A proline flanked by a histidine and an aspartate stands out in a loop of the target, a bacterial GCN5-related N-acetyltransferase. The binder designed against this protein is a helical minibinder of 68 residues.

Target sequence: MNYKIIHELSKNQIDELFELYKNEWWTNTRNKKEIEVMLNNSQVIIGIENKNKQLIGFSRVLTDYVYKAFIFDVIIHKKYRKEKLGKLLMDTILNHPDLNSVKNFELYCLEEMKSFYEKWGFNHNLKNLVFMRKD

Starting binder sequence: MTAREVILRALETREGKAILRRQVRLLRKYYPGYTDEELKEMVVEMLAVQYRRARNRRERLRRIFGIN

Backbone model:
């Protein structure tokens, strides 16, 4: 693979993450100051860069290292979506040494993305649980 | 002692060697043209970054609150 996994973002790559976020409907209101705070408070950062060190893939994980790991913001640059980079991100996260004791991995995804995440055993069986959100 | 030096020592333990082998096996799937030494370096970099980030958060709290 010609693309390098990275585990923290340079200042220029934070600017590029801001641009990636502008192209996604659920992140398009984020600003750079808050993105820096977000990165500081995300326990695991996974990025993918091309040979020019351009950021082309991203995800972050929030975790207590024991009970839960939430996978957020799985984003691949649209020009690179045929490169199996989503699989690289997921494999990197689910095999991450810092996460090897975590009991549950959780994420939100669009209905059309279910079959992708099911490849790693994710399902949406919540039994008696519901998701609650306060705006 | 740098984050890299800490990680290199940790990777000499039995548990560290097992982590290294598993991570190299994963990376070889995506980087088949890389040598074992190059793949090891990718793992060392990942672990060193994680160690340094955790240490920096703890140090920031000490500075803000003056706690040792």

All structures and outcomes here are computed rather than measured, and real binding may differ. Each trial applies one or more changes to the incumbent, the best design up to that point, and changes are always in the binder. The first incumbent is the starting design, which cannot be placed on the target with confidence.

Trial 1 makes the changes M46T/R57H, in helices 3 and 4. Judged against the incumbent, the variant's predicted hold on the target is looser. Both changes shorten a long, flexible side chain, but neither design has a reliable placement, so contacts cannot explain the difference. The starting design stays.

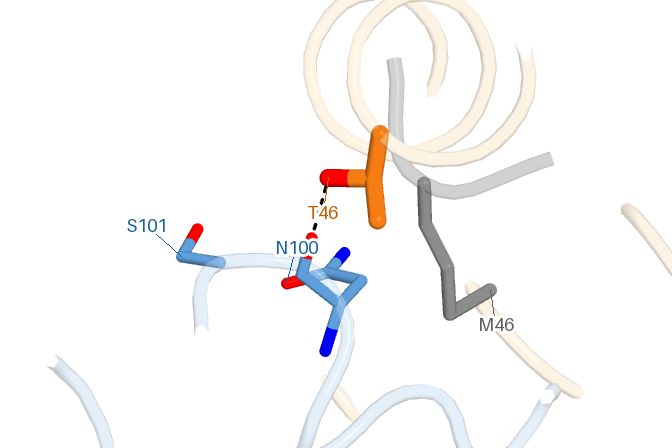
M46T near target N100 and S101, with the old binder laid onto the new pose; in close-ups the old side chain is gray, the new one orange and target residues blue. Only one of the repeated predictions is pictured each time, with dashes for its possible hydrogen bonds; some don't hold up in repeat predictions, and the text doesn't count them.

Trial 2 introduces A18R/R55K, in helix 2 and the loop after helix 3. The modelled affinity, set against the incumbent, comes out far ahead. The binder now takes up a well-defined position, although its R18 makes no persistent contact and its K55 only grazes target N41. These contacts do not explain so large a gain, and neither change can be credited alone. Both are carried forward.

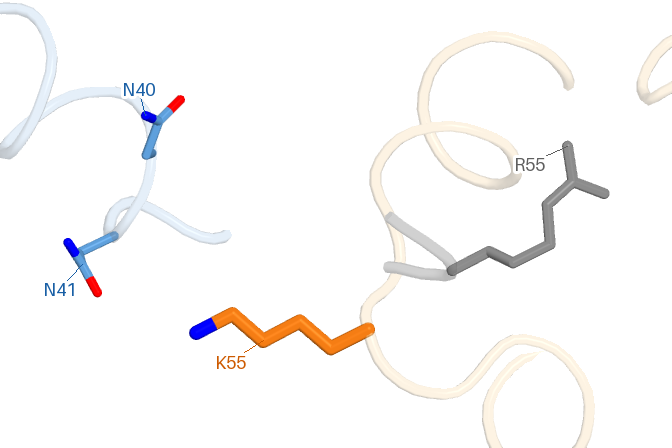
R55K, shown with target N40 and N41.

Trial 3 tests Y31F/Q50S, in the loop after helix 2 and in helix 3, and gives a predicted hit comparable to the incumbent. Binder Y31 lies against target M1 and hydrogen bonds to the backbone of Y3 and I5, whereas F31, lacking the hydroxyl, rests on target Y3, I5 and L88. Binder Y30 loses its contacts with target M1, and binder Y34 gains a hydrogen bond to the backbone of target Y3. Binder Q50 bonds to the backbone of target Q43 and leans on H96 and D98; the shorter S50 hydrogen bonds to D98 instead. Gains and losses may cancel, and the incumbent stays.

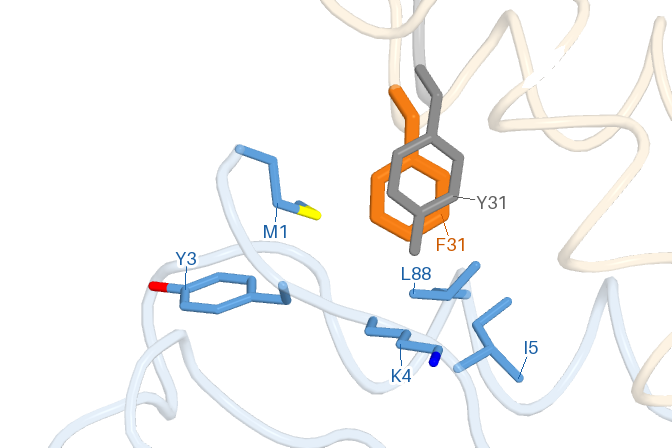
Y31F among target M1, Y3, K4, I5 and L88.

Trial 4 pairs a helix 2 change with a loop reversion, L26R/K55R. This variant is expected to be a far weaker binder than the incumbent. Binder L26 lies against D91 and N95 on a target helix, and binder K55 brushes target N41, but the variant has no dependable pose. Arginine may fit that helix surface less well than compact leucine, even with an aspartate nearby, or the reversion may undo the earlier gain. Neither change is kept.

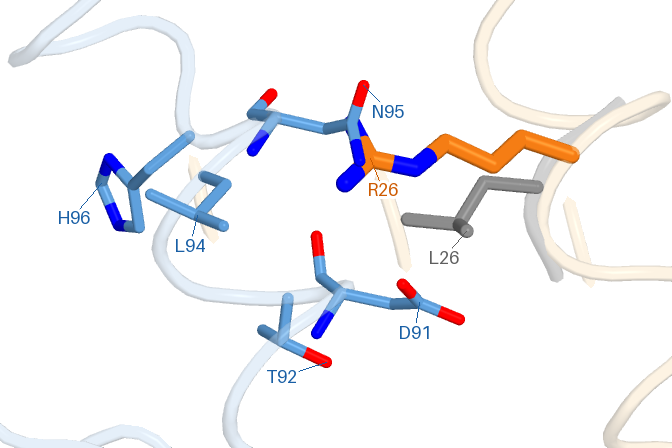
L26R laid onto the earlier design's pose, with target D91, T92, L94, N95 and H96.

In trial 5 the binder carries Q23L/Y31L, in helix 2 and the following loop, and its computed association with the target is strongly disfavored relative to the incumbent. Binder Q23 hydrogen bonds to the backbone of target N95 and sits against P97, while binder Y31 bonds to the backbone of target Y3 and I5. A leucine side chain can make none of these bonds, which may be why the variant cannot be placed reliably. The pair is dropped.

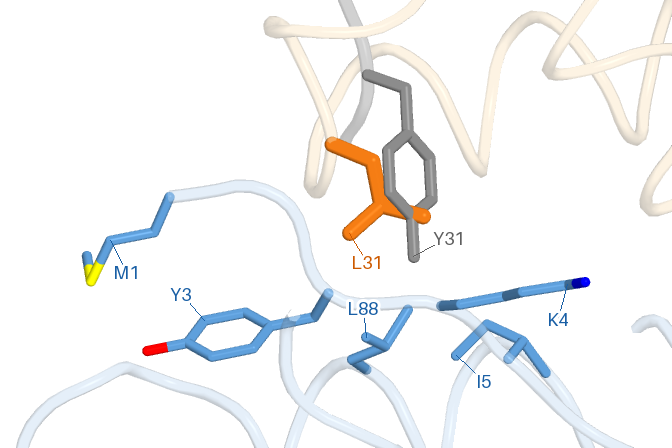
Y31L with target M1, Y3, K4, I5 and L88.

Trial 6 applies Q23A/K55D, in helix 2 and the loop after helix 3. The predicted hold on the target is much looser than the incumbent's. Alanine removes the amide that reaches the backbone of target N95, aspartate reverses the charge beside target N41, and the pose becomes uncertain. Either change could be responsible, and both are discarded.

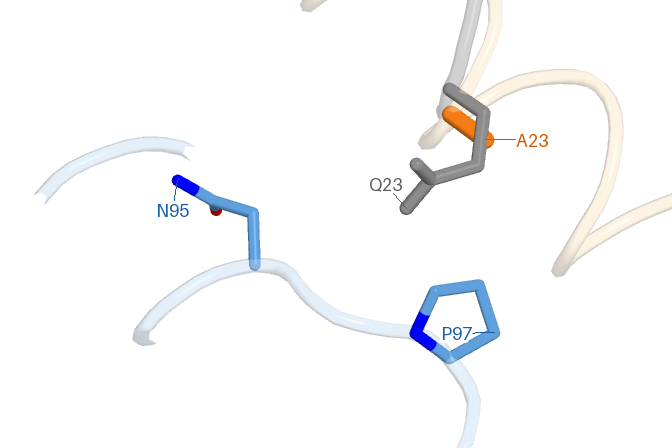
Q23A beside target N95 and P97.

Trial 7 makes L27R/Q50K, in helices 2 and 3, and the modelled affinity comes out far behind the incumbent's. Binder L27 only skims target I5, whereas binder Q50 bridges the backbone of target Q43 and the loop bearing H96 and D98. With long cationic side chains at both positions, no convincing complex emerges. Lysine may be a poor substitute for the neutral amide, though its effect cannot be separated from that of L27R. The incumbent is unchanged.

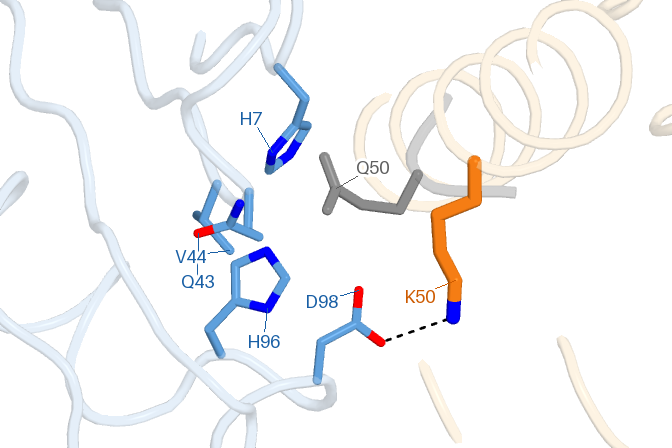
Q50K among target H7, Q43, V44, H96 and D98.

Trial 8 takes the loop change Y31F alone, and the result is predicted to be a weaker hit than the incumbent. The ring settles against target Y3, K4, I5 and L88 but gives up the backbone hydrogen bonds of the tyrosine. As before, binder Y34 picks up a bond to the backbone of target Y3, and binder Y30 loses its packing and main-chain bond with target M1. The hydroxyl therefore appears useful, and the even result of trial 3 suggests that Q50S compensates for its loss there. Y31 is retained.

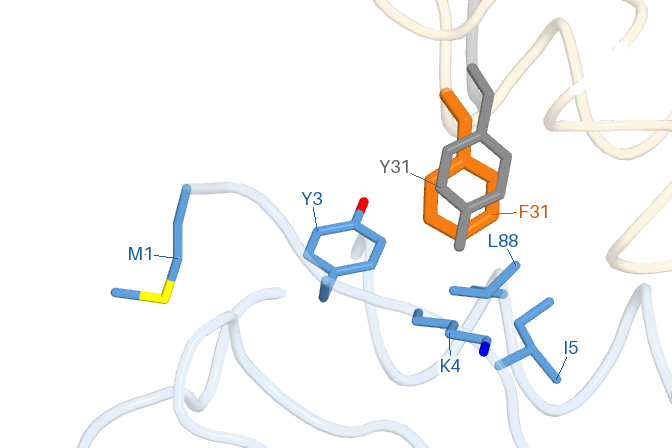
Y31F, drawn with target M1, Y3, K4, I5 and L88.

Trial 9 reverses a charge in helix 2 with K29E. The variant is computed to be a much weaker binder than the incumbent. Binder K29 forms a salt bridge with target D91 while lying near the like-charged K87; E29 does the opposite, pairing with K87 and approaching D91. The exchange looks even, but neighboring binder Y30 loses its hydrogen bond to the backbone of target K87 and its packing against D91. That disturbance may account for the cost, and K29 stays.

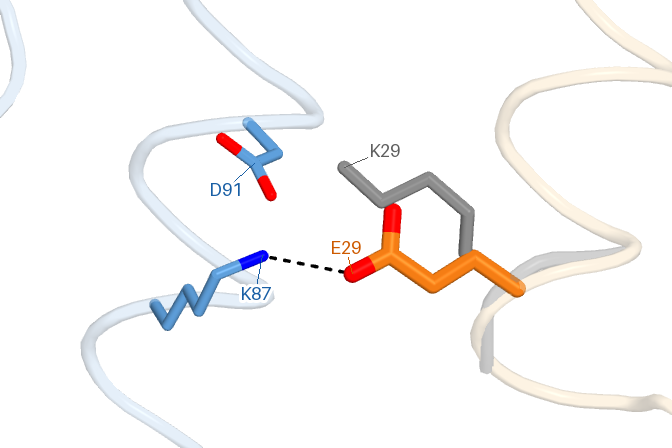
K29E with target K87 and D91.

In trial 10 the binder carries R60Y, in helix 4, and its predicted association with the target is favored over the incumbent's. Binder R60 forms a salt bridge with target D98, whereas Y60 both hydrogen bonds to that aspartate and lies against it. A polar bond supported by ring packing seems to suit this loop better than charge pairing does. R60Y joins A18R/R55K in the incumbent.

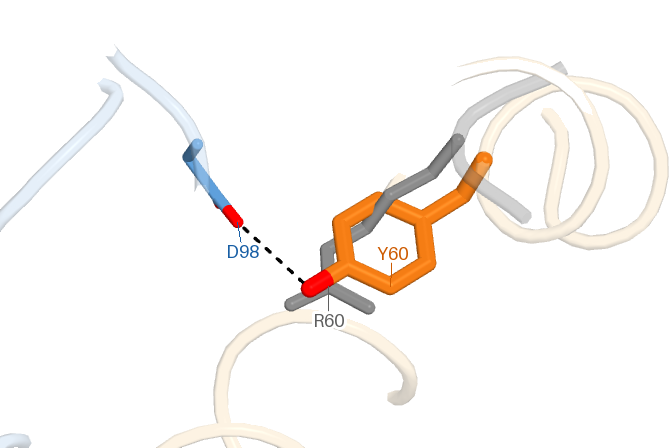
R60Y beside target D98.

Trial 11 introduces E45N in helix 3. Against the incumbent, the modelled hold on the target is far looser. Binder E45 forms a salt bridge with target K4, and with the shorter, neutral asparagine the binder has no reliable placement. As this is the only change, the charge or reach of the glutamate probably helps to position the binder. E45 is kept.

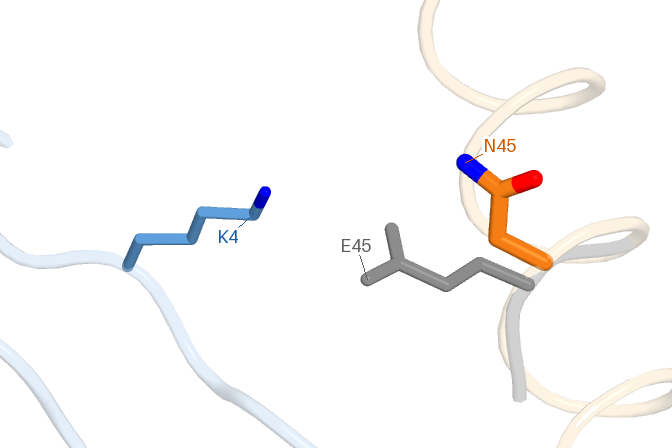
E45N laid onto the earlier design's pose, with target K4.

Trial 12 combines Q23L/M46H, in helices 2 and 3, and the computed affinity falls far behind the incumbent's. Binder L23 still touches target P97 but lacks the glutamine's bond to the N95 backbone. Binder M46 spans target H7, H96 and P97; H46 keeps both histidines and hydrogen bonds to H96, but leaves the proline. Binder I64 gains contact with target P97, while binder Y31 loses its bond to the backbone of target I5. The new contacts apparently do not repay those lost, and the pair is rejected.

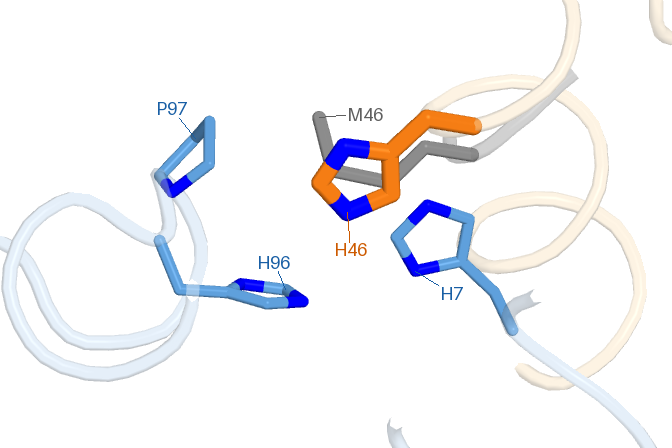
M46H among target H7, H96 and P97.

Trial 13 tests R53M/Y60F, in helices 3 and 4, giving a much weaker predicted hit than the incumbent. Binder R53 hydrogen bonds to the backbone of target L39, S42 and Q43 and rests on I45, whereas M53 scarcely reaches Q43. Binder F60, without the hydroxyl, no longer engages target D98. The losses extend to the salt bridge from binder E45 to target K4, the packing of binder M46 on target H96 and the bond from binder Q50 to target D98. Removing either polar group could loosen helix 3, and neither change is adopted.

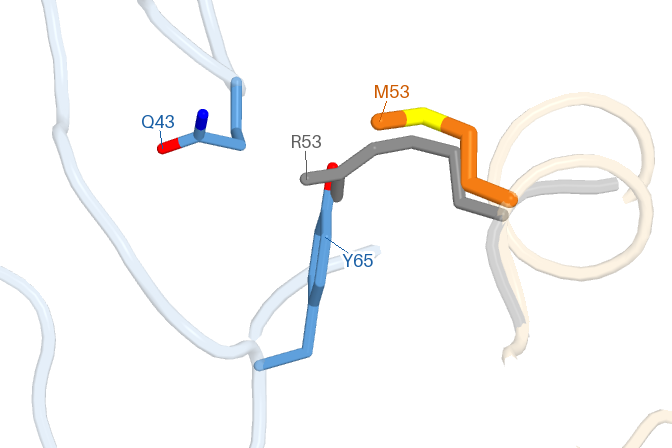
R53M with target Q43 and Y65, the old binder laid onto the new pose.

Trial 14 places aromatic residues in helices 3 and 4 with E45W/I64F. The variant is expected to bind far more weakly than the incumbent. Tryptophan cannot form the salt bridge with target K4, phenylalanine enlarges a side chain that lies against target D98, and the pose is no longer well defined. In view of E45N, losing the glutamate may be sufficient, so little can be inferred about I64F. The incumbent stands.

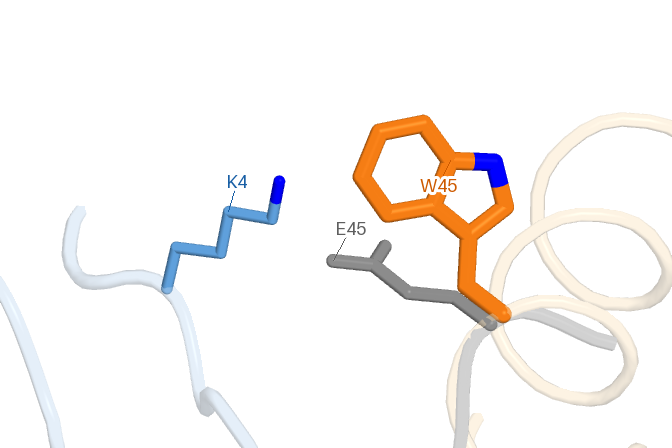
E45W laid onto the earlier design's pose, near target K4.

In trial 15 the binder carries R53K, in helix 3, and its modelled association is strongly disfavored relative to the incumbent. The positive charge is preserved, yet the variant cannot be positioned with confidence. Arginine's flat guanidinium group can donate hydrogen bonds to several backbone carbonyls at once, and the shorter lysine presumably cannot span target L39, S42 and Q43 in the same way. R53 remains.

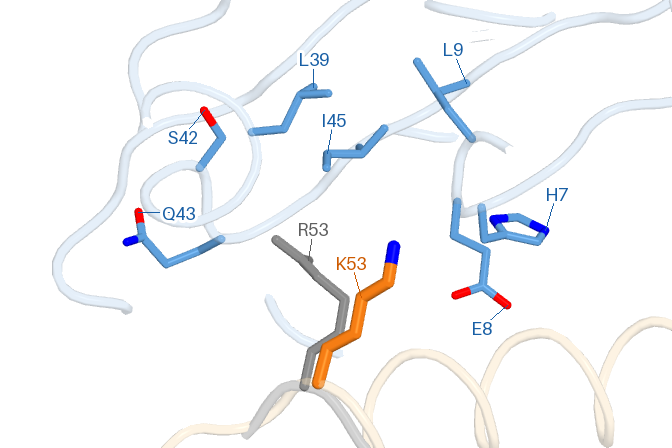
R53K laid onto the earlier design's pose, with target residues including L39, S42, Q43 and I45.

Trial 16 makes Q23Y/Y31T, in helix 2 and the following loop. The predicted hold on the target is looser than the incumbent's. Binder Y23 meets target P97 without bonding to the N95 backbone, and binder T31 only brushes target N2 and Y3 in place of the tyrosine's backbone bonds. Binder G33 and Y34 gain contacts with target N2, and binder R63 bonds to the backbone of target D98, but binder L26 and Y30 part from target N95 and M1, respectively. The rearrangement seems to compensate only partly, and the changes are not kept.

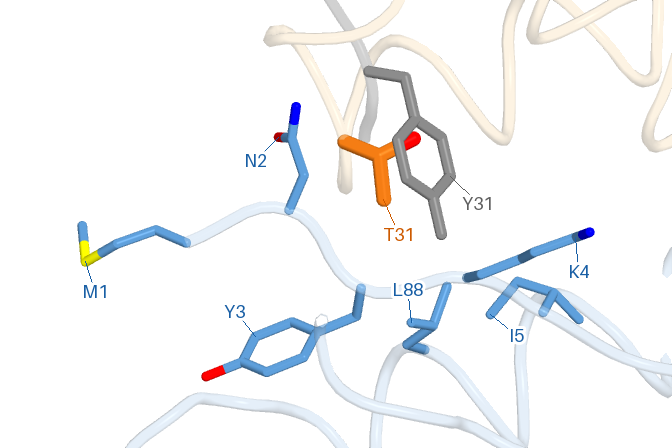
Y31T with target M1, N2, Y3, K4, I5 and L88.

Trial 17 introduces I19W/M46S, in helices 2 and 3, and the expected affinity comes out far behind that of the incumbent. Binder I19 and M46 both press against target P97, with M46 also covering target H7 and H96. The variant has no trustworthy pose. Tryptophan may crowd the proline, serine may leave a gap beside it, or both may apply. The pair is set aside.

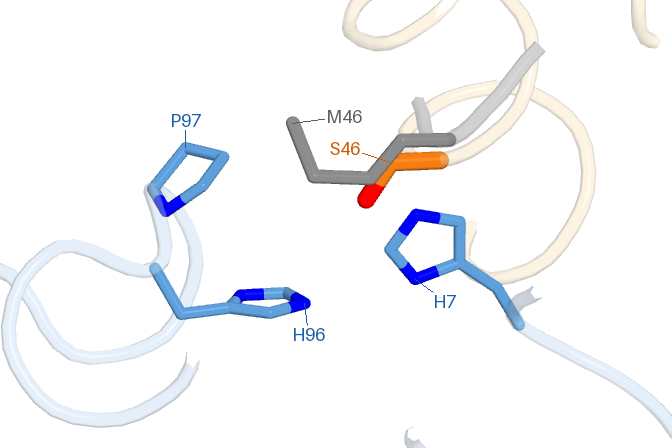
M46S near target H7, H96 and P97.

Trial 18 tests I64Y in helix 4, which is computed to be a far weaker hit than the incumbent. Like the isoleucine, binder Y64 lies against target D98, and it adds a hydrogen bond to that residue's backbone. Binder R63, however, loses its contact with target Y65. The larger ring may shift helix 4, but the contacts do not explain the size of the loss. I64 is retained.

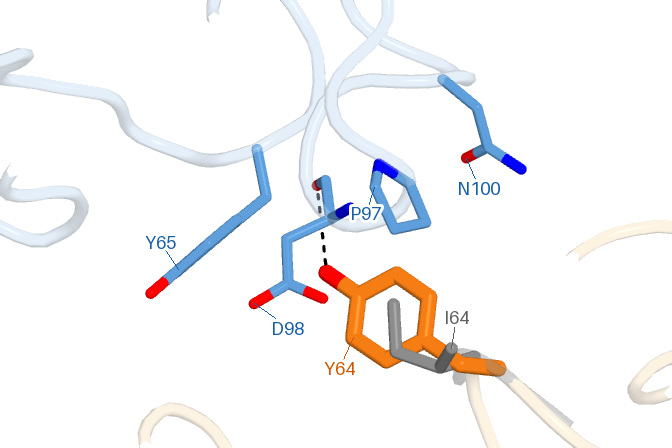
I64Y among target Y65, P97, D98 and N100.

Trial 19 applies R22N/A54Q, in helix 2 and the loop after helix 3. This variant is predicted to be a stronger binder than the incumbent. Binder position 22 has no lasting target contact before or after, while Q54 lightly touches target Y65 and D98, which the alanine does not. Binder Y31 also gains packing against target I5. These small differences do not clearly explain the gain or assign it to either change. Both are carried forward.

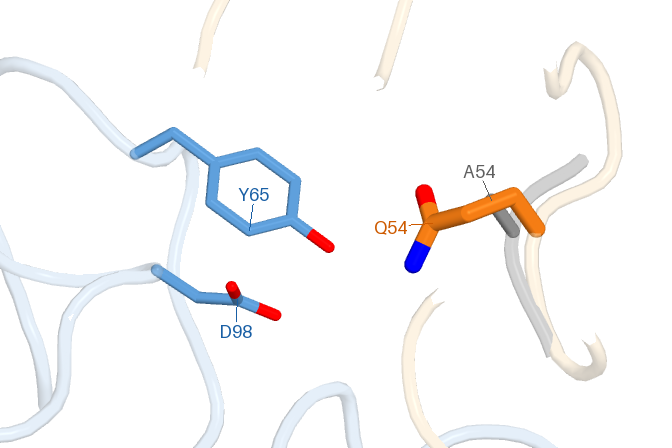
A54Q beside target Y65 and D98.

The best design overall carries A18R/R22N/A54Q/R55K/R60Y. It has a confidently modelled interface and is predicted to bind far better than the starting design.

Final binder sequence: MTAREVILRALETREGKRILRNQVRLLRKYYPGYTDEELKEMVVEMLAVQYRRQKNRREYLRRIFGIN

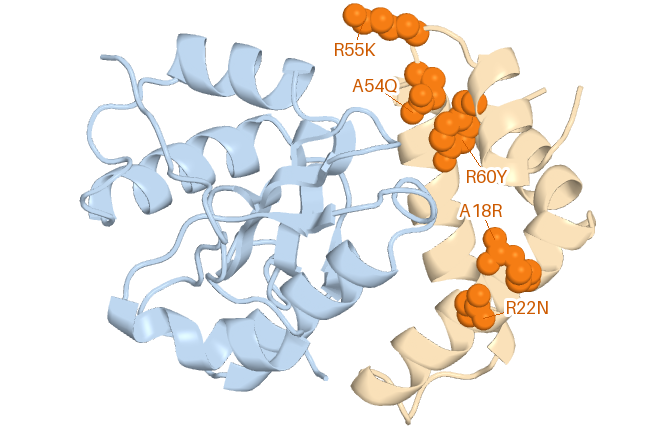
The whole final complex, with the target pale blue, the binder pale orange and the side chains that differ from the start as orange spheres.

The predictions favor a binder that surrounds target P97 with aliphatic side chains, here I19, M46 and L47, and addresses exposed target backbone with polar ones. The clearest cases are arginine at binder position 53, for the backbone of target L39, S42 and Q43, and tyrosine at 31, for that of target Y3 and I5. Glutamine at 23 appears to serve likewise at target N95, although it is never changed alone. Target K4 favors glutamate at binder position 45, and target D98 favors tyrosine over arginine at 60, with a neutral polar side chain at 50. Binder L26 and Y30 cover the target helix around D91, and lysine is preferred to glutamate at the adjoining position 29, even though its salt bridge is absent from the final model. Binder V49 and R52 engage target E8 but are untested.

The predictions disfavor replacements that look conservative but alter a hydrogen-bonding group, as R53K and Y31F do. They also argue against removing the acid at binder position 45, reversing the charge at 29 and placing tyrosine at 64. On the weaker evidence of paired changes, replacing binder Q23, M46 or K55 is also best avoided.